# Fitting a helical minibinder to Cas2

The site on CRISPR-associated endoribonuclease Cas2 posed a problem of mixed chemistry. A helix rich in arginine and lysine lay beside strands bearing methionine and phenylalanine, so a binder had to cover greasy side chains while accommodating the charges and polar groups around them.

Target sequence: MWVLVLFDLPTETAEERKIYSKFRKRIMKDGFSMFQFSIYLRHCASRENADVHIKRVKQILPERGHIGILCITDKQFGDMEIYYGTKKEEPPDIGQQLEMF

Starting minibinder, 77 residues: RPLFDLMDEIFFELYENPRKAGRRAEELAERIAREYSDENARELAALLRRIARRGRATPADLREIMRIFERELRRQQ

Here is the predicted structure of the unmutated complex.
């Protein structure tokens, strides 16, 4: 399973950027990695494990902004198409985010 | 002051103005090299110098900054 956190938080003021950075750091400490600027991913070994991490994200939601939380299967993640403009890239492997660095 | 706090500021500055990143990236690289000596800091300074020579930040550069940030965050835990 993959848990996706999509967030649109304001960043116009220093206080807003601080709130953004705090939220980002907290989910990254829980094992999420940046996929794109406002899209973070975590691989989870089971649905039950994914539900634990979803619950943790819900406990630390900022007061303002729009946040989406989505759980997808490994097959759905593997079927994702990723492009730089018109050039396609390969998605990360299941263990790649944990093992590469 | 932890390096990952400074990296947040760096990320926002380069993300917001990637085409004007060259001079700022050089200033940041010099600051990091002056204030920090660990391997993550050296790698970040080297990346920022490459951005400065190119004159702009790319999406690949921003992903690499975040990979260094993740390592630094793990190191601080």
């Amino acid at each position: 399973m993959w848990v996706l956190v999509l967030f649109d938080l304001p960043t116009e003021t220093a206080e807003e950027r601080k709130i953004y950075s705090k939220f980002r750091k907290r989910i990254m400490k829980d094992g999420f990695s940046m996929f794109q600027f406002s899209i973070y991913l975590r691989h989870c070994a089971s649905r039950e494990n994914a539900d634990v991490h979803i619950k943790r994200v819900k406990q630390i939601l900022p007061e303002r902004g729009h946040i989406g939380i989505l759980c997808i299967t490994d097959k759905q993640f593997g079927d994702m198409e990723i492009y730089y403009g018109t050039k396609k890239e390969e998605p990360p492997d299941i263990g790649q985010q944990l093992e590469m660095f | 002051r932890p390096l990952f706090d400074l990296m947040d500021e760096i990320f926002f500055e380069l993300y917001e103005n990637p085409r004007k990143a060259g001079r700022r990236a050089e200033e940041l690289a010099e600051r990091i090299a002056r204030e920090y000596s660990d391997e993550n800091a050296r790698e970040l300074a080297a990346l920022l110098r490459r951005i400065a020579r190119r004159g702009r930040a790319t999406p690949a550069d921003l992903r690499e900054i975040m990979r260094i940030f993740e390592r630094e965050l793990r190191r601080q835990q």

All structures and binding outcomes described here were computed predictions, not measurements. Each mutant was made by replacing binder residues in the best design so far and was then compared with that design.

## 1. Asp8Tyr + Glu70Val

Our calculations indicated that Asp8Tyr + Glu70Val disfavored complex formation. In the binder's first helix, Asp8 had formed a salt bridge with target Arg24 and a hydrogen bond with target Ser21. In its fourth helix, Glu70 had rested against target Met28 and hydrogen-bonded to target Ser33. The mutant could not be placed reliably, so the loss of these carboxylate interactions was only a plausible explanation.

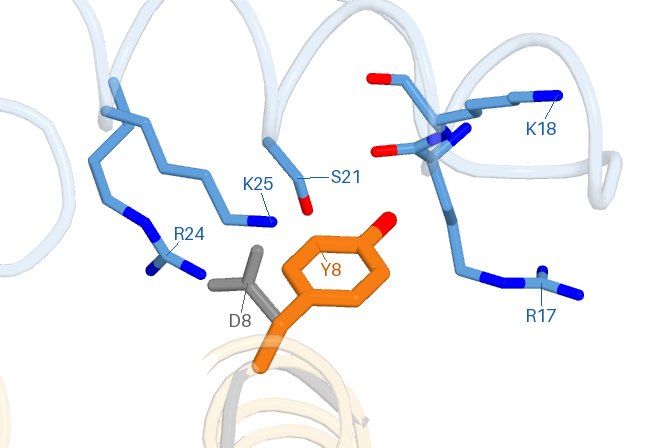
Asp8Tyr overlaid on the earlier pose, with the old side chain gray, the new one orange, and target residues including Ser21 and Arg24 blue. Each close-up shows one of several predicted models, with close polar atoms joined by dashes; the description keeps to bonds found in a majority of the models.

## 2. Phe12Ile + Arg74Val

With Phe12Ile + Arg74Val in place, the binder was predicted to bind more loosely. Phe12, in the first helix, had nestled against target Thr11, Arg17 and Tyr20, whereas Arg74, in the fourth, had no steady partner. No dependable arrangement emerged for the mutant. The smaller, branched isoleucine may have been a poor substitute for a flat ring, though its effect was not isolated.

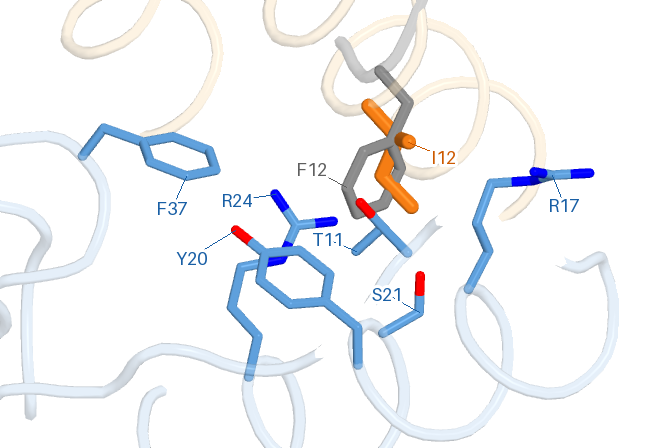
Phe12Ile beside target Thr11, Arg17 and Tyr20.

## 3. Phe12Tyr + Arg74Tyr

The Phe12Tyr + Arg74Tyr mutant was modelled as engaging the target less strongly than the starting design did. Tyrosine preserved the ring that had met target Thr11, Arg17 and Tyr20, but added a hydroxyl, which is costly to bury without a partner. With the binding geometry uncertain and two residues changed, the cause remained open.

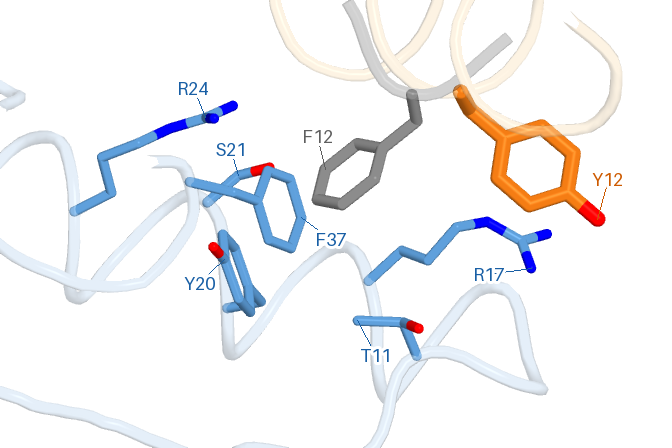
Phe12Tyr overlaid on the earlier pose, near target Thr11, Arg17 and Tyr20.

## 4. Asp5Arg

The calculations indicated that Asp5Arg worked against complex formation. Asp5, in the binder's first helix, had made a salt bridge with target Lys25. Although the mutant's placement was unresolved, reversing the charge probably exchanged an attraction for a repulsion beside this basic target helix.

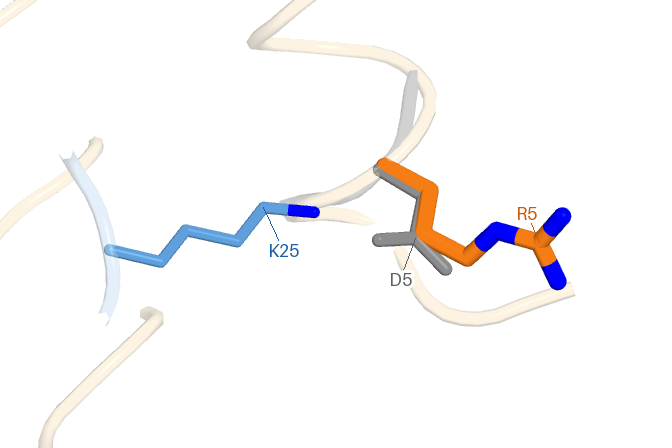
Asp5Arg overlaid on the earlier pose, with target Lys25.

## 5. Phe69Thr + Glu70His

Once Phe69Thr + Glu70His was introduced, the binder was expected to hold the target more loosely. Both original residues had leaned on target Met28 from the fourth helix, and Glu70 had also hydrogen-bonded to target Ser33. Threonine offers less nonpolar surface than phenylalanine, and histidine lacks glutamate's negative charge. Either could have mattered, but there was no trustworthy model of the new contacts. The starting design stayed in place.

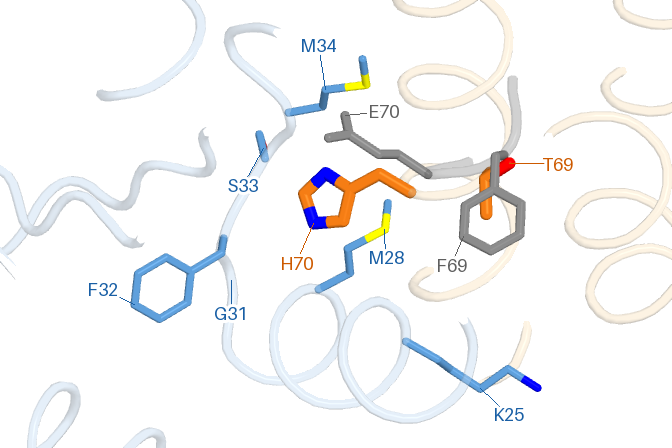
Phe69Thr + Glu70His near target Lys25, Met28 and Ser33.

## 6. Phe12Trp

The Phe12Trp mutant was predicted to engage the target far more strongly than the starting design did. Tryptophan kept the packing against target Thr11, Arg17 and Tyr20 and added a hydrogen bond to target Ser21. Nearby, binder Phe11 gained contact with target Arg24, while binder Asp8 stopped packing against target Ser21.

The indole ring likely suited this partly polar patch because it combines a broad face with an NH donor. Phe12Trp was carried forward.

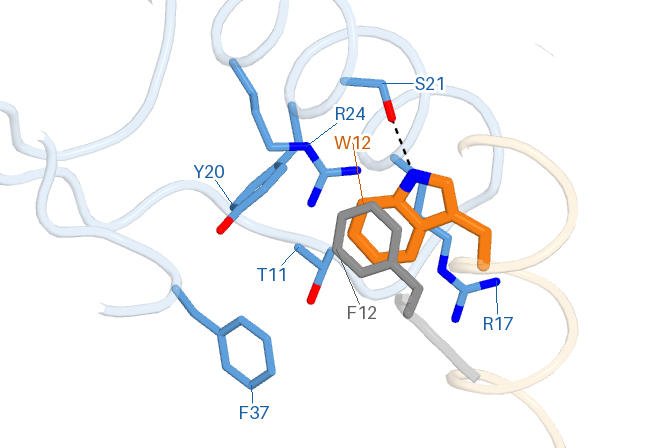
Phe12Trp among target Thr11, Arg17, Tyr20 and Ser21.

## 7. Leu62Ile + Gln77Ile

Our calculations indicated that Leu62Ile + Gln77Ile strongly disfavored complex formation. Gln77, at the binder's tail, had hydrogen-bonded to the backbone of target Lys29, whereas isoleucine merely lay against that residue. Position 62, in the fourth helix, had no steady target contact before or after. The binder also shifted, bringing its Trp12 against target Phe37. The lost bond or the introduction of a beta-branched residue into the helix could have been responsible.

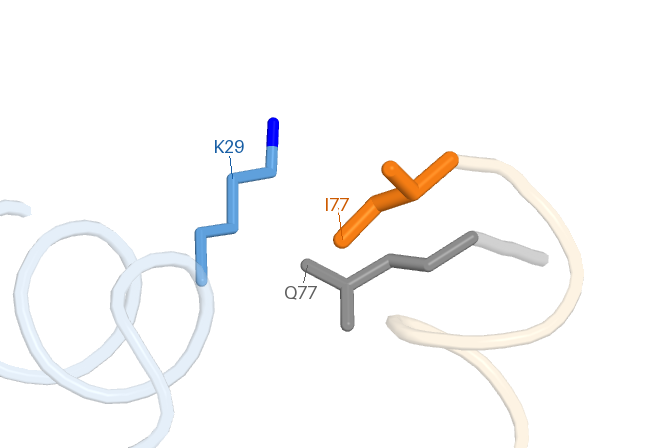
Gln77Ile beside target Lys29.

## 8. Trp12Tyr + Pro59Ile

With Trp12Tyr + Pro59Ile, predicted binding became much looser. The mutant gave up the indole that had bonded to target Ser21, and no reliable binding mode was found. Binder Pro59, in the fourth helix, had made no lasting target contact. Tyrosine carries its donor in a different place and perhaps could not stand in for tryptophan, although removing the proline may also have contributed.

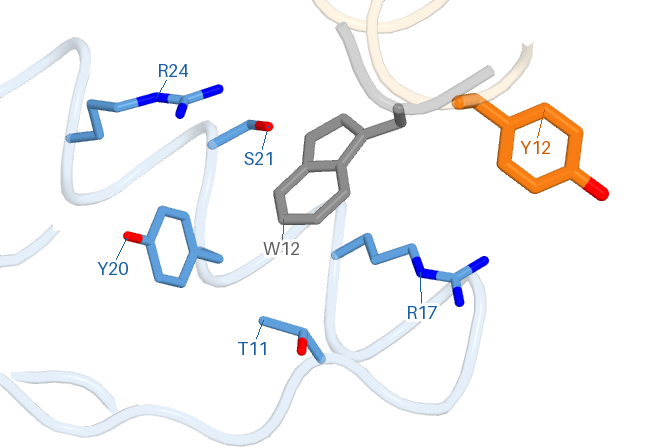
Trp12Tyr overlaid on the earlier pose, near target Arg17, Tyr20 and Ser21.

## 9. Gln77Trp

The Gln77Trp mutant was computed to engage the target less strongly than the best design so far did. The hydrogen bond to the backbone of target Lys29 disappeared, and tryptophan found no steady contact in return. This single replacement suggested that a polar amide served the binder's tail better than nonpolar bulk.

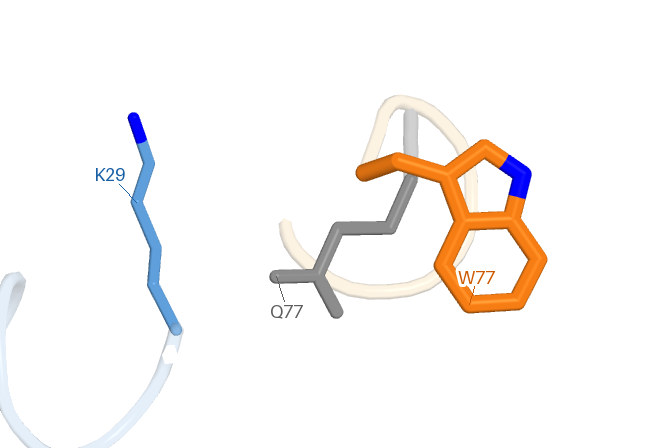
Gln77Trp beside target Lys29.

## 10. Tyr15Glu + Glu16Tyr

According to the calculations, Tyr15Glu + Glu16Tyr greatly disfavored the complex. In the first helix, Tyr15 had hydrogen-bonded to target Thr11, but Glu15 instead lay against target Phe37, a poor partner for a charge. Tyr16 still touched target Arg17 but lacked the salt bridge made by Glu16.

Elsewhere, binder Met7 gained contact with target Lys25 and Met28, and binder Asp8 with target Ser21. Binder Asp5 lost its salt bridge, and binder Phe69 and Glu70 came away from target Met28. The exchange thus appeared to disturb both contacting helices.

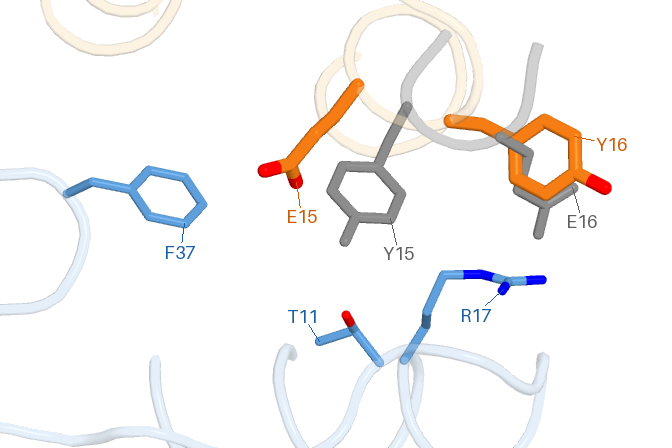
Tyr15Glu + Glu16Tyr with target Thr11, Arg17 and Phe37.

## 11. Arg63Glu + Met66Val

Once Arg63Glu + Met66Val was introduced, the binder was predicted to bind more tightly. In the fourth helix, Arg63 had only grazed target Met34 and Phe37, whereas glutamate settled against both. Val66 preserved methionine's contacts with target Arg24 and Met34, and binder Arg67 gained a hydrogen bond to the backbone of target Met34.

Shorter side chains may have let the helix sit more snugly on the strands, and the added negative charge may have suited the basic site. Neither replacement was tested alone, and both were carried forward.

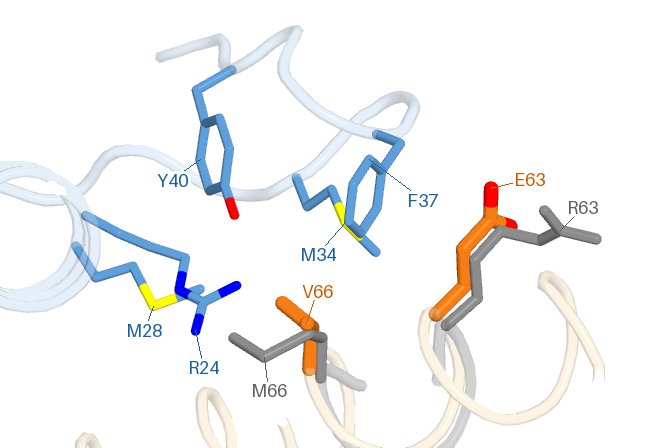
Arg63Glu + Met66Val near target Arg24, Met34 and Phe37.

## 12. Trp12Phe + Pro59Phe

The Trp12Phe + Pro59Phe mutant was modelled as engaging the target far less strongly than the best design so far did. Phe12 retained the packing against target Thr11, Arg17 and Tyr20 but could not hydrogen-bond to target Ser21. Meanwhile, Phe59 reached target Phe37, binder Glu63 bonded to that residue's backbone, and binder Asp8 pressed against target Ser21. These gains apparently failed to offset the loss of the indole.

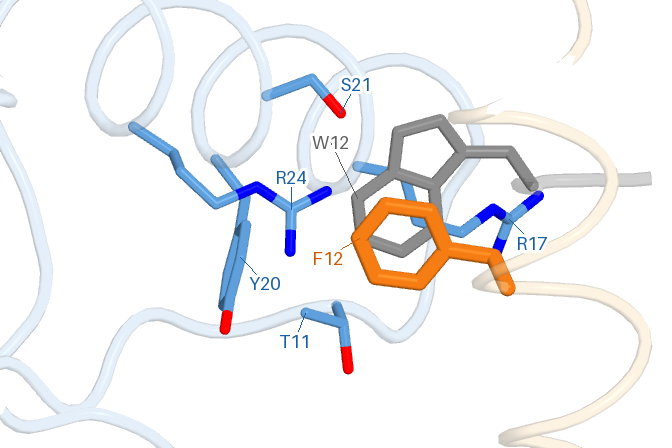
Trp12Phe among target Thr11, Arg17, Tyr20 and Ser21.

## 13. Phe4Tyr

Our calculations indicated that Phe4Tyr was roughly neutral toward complex formation. Either ring, projecting from the first helix, lay against target Lys25. The hydroxyl added no new contact, suggesting that the shared aromatic face did the work. Phe4 was retained.

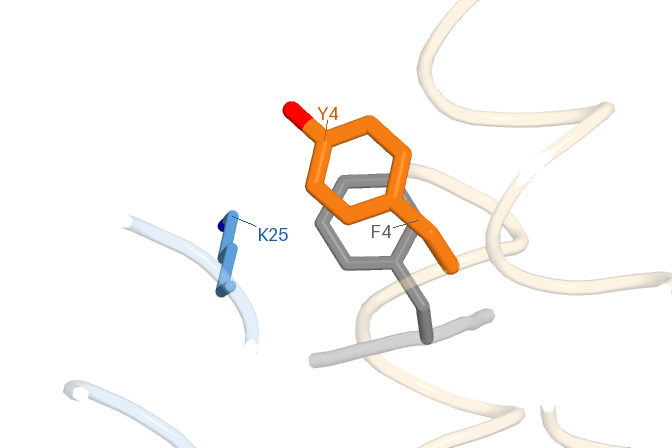
Phe4Tyr beside target Lys25.

## 14. Arg67Ile + Glu70Leu

With Arg67Ile + Glu70Leu in place, the binder was expected to bind much more loosely. Arg67 had hydrogen-bonded to the backbone of target Met34 and Phe35, and Glu70 to target Ser33, while each also touched a target methionine. Aliphatic side chains cannot make such bonds. The mutant's position was uncertain, but the result suggested that this strand needed polar partners despite its greasy side chains.

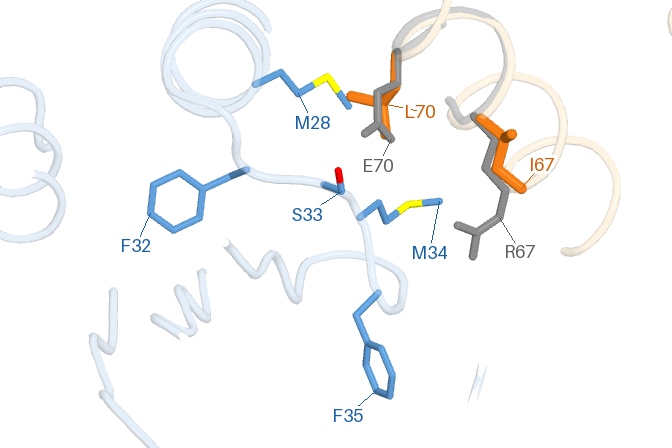
Arg67Ile + Glu70Leu overlaid on the earlier pose, near target Met28, Ser33, Met34 and Phe35.

## 15. Trp12Phe

The Trp12Phe mutant was predicted to engage the target far less strongly than the best design so far did. The ring kept its packing partners, but the bond to target Ser21 vanished and the binder shifted. Binder Tyr15 traded its hydrogen bond with target Thr11 for contact with target Phe37, while binder Val66 and Phe69 lost touch with target Arg24 and Lys25, respectively.

Tryptophan therefore seemed to help position both helices. Its removal alone sufficed for a large loss, so Pro59Phe need not have caused the outcome of mutant 12.

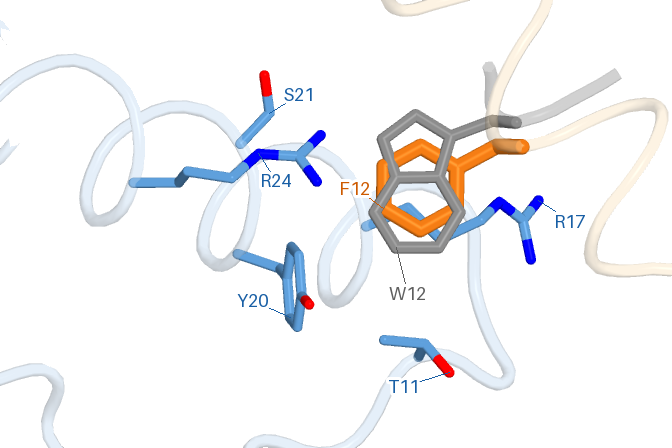
Trp12Phe with target Thr11, Arg17, Tyr20, Ser21 and Arg24.

## 16. Pro59Phe + Phe69Leu

The calculations indicated that Pro59Phe + Phe69Leu favored complex formation. Where proline had lacked a steady partner, Phe59 met target Phe37, and binder Glu63 again bonded to that residue's backbone. Leu69 gave up phenylalanine's contacts with target Lys25 and Met28 and only brushed target Arg24.

The new aromatic pairing may have outweighed the packing lost farther along the helix, but the two contributions were not separated. Both replacements were carried forward.

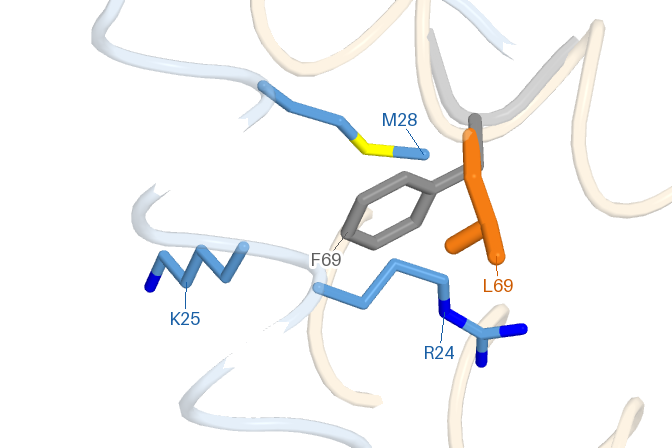
Phe69Leu near target Arg24, Lys25 and Met28.

## 17. Glu16Leu + Leu69Pro

Once Glu16Leu + Leu69Pro was introduced, computed binding became looser. Leu16 stayed against target Arg17 without the salt bridge, and Pro69 made no steady contact. New packing arose between binder Phe4 and target Met28, and from binder Tyr15 and Leu62 to target Phe37. The missing charge pair, or strain from a proline within the fourth helix, could have outweighed it. Neither replacement was kept.

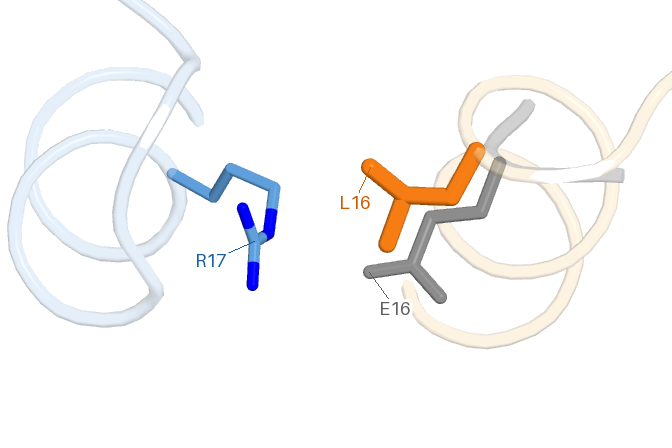
Glu16Leu beside target Arg17.

## What this target wanted from a binder

The best design overall was mutant 16, which carried Phe12Trp + Pro59Phe + Arg63Glu + Met66Val + Phe69Leu. It was predicted to bind far better than the starting design, with a confidently modelled interface.

Final sequence: RPLFDLMDEIFWELYENPRKAGRRAEELAERIAREYSDENARELAALLRRIARRGRATFADLEEIVRILERELRRQQ

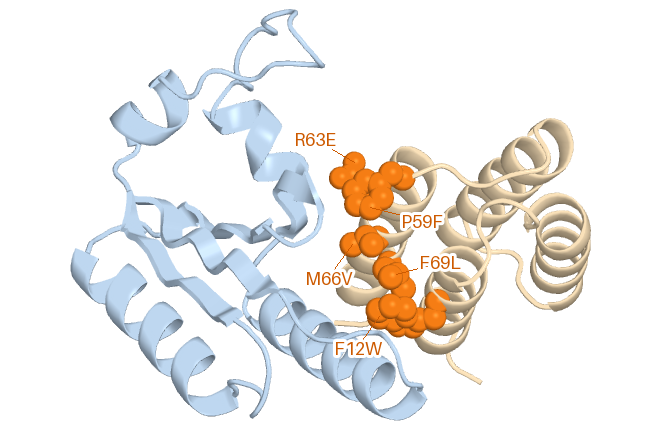
The whole final complex, with the target pale blue, the binder pale orange, and side chains that differ from the start as orange spheres.

On the binder's first helix, the predictions most clearly favored Trp12, which covered target Thr11, Arg17 and Tyr20 while hydrogen-bonding to target Ser21. Around it, acidic Asp8 and Glu16 paired with target Arg24 and Arg17, Tyr15 bonded to target Thr11, and Phe11 covered target Arg24 and Phe37. Binder position 4 accepted either phenylalanine or tyrosine.

On the fourth helix, the favored combination placed aromatic Phe59 and acidic Glu63 against target Phe37, compact Val66 against target Met34, and nonpolar Leu73 against target Met28. Binder Arg67, Glu70 and Arg74 supplied hydrogen bonds along the stretch from target Met28 to Phe35. Evidence here came from paired replacements and modelled contacts, so individual roles were less certain.

The predictions argued against a smaller residue at binder position 12, arginine at position 5 and tryptophan at position 77. They also disfavored mutants that traded salt bridges or hydrogen bonds for hydrophobic bulk. Overall, they favored side chains that covered the target's nonpolar surface while keeping its neighboring polar groups paired.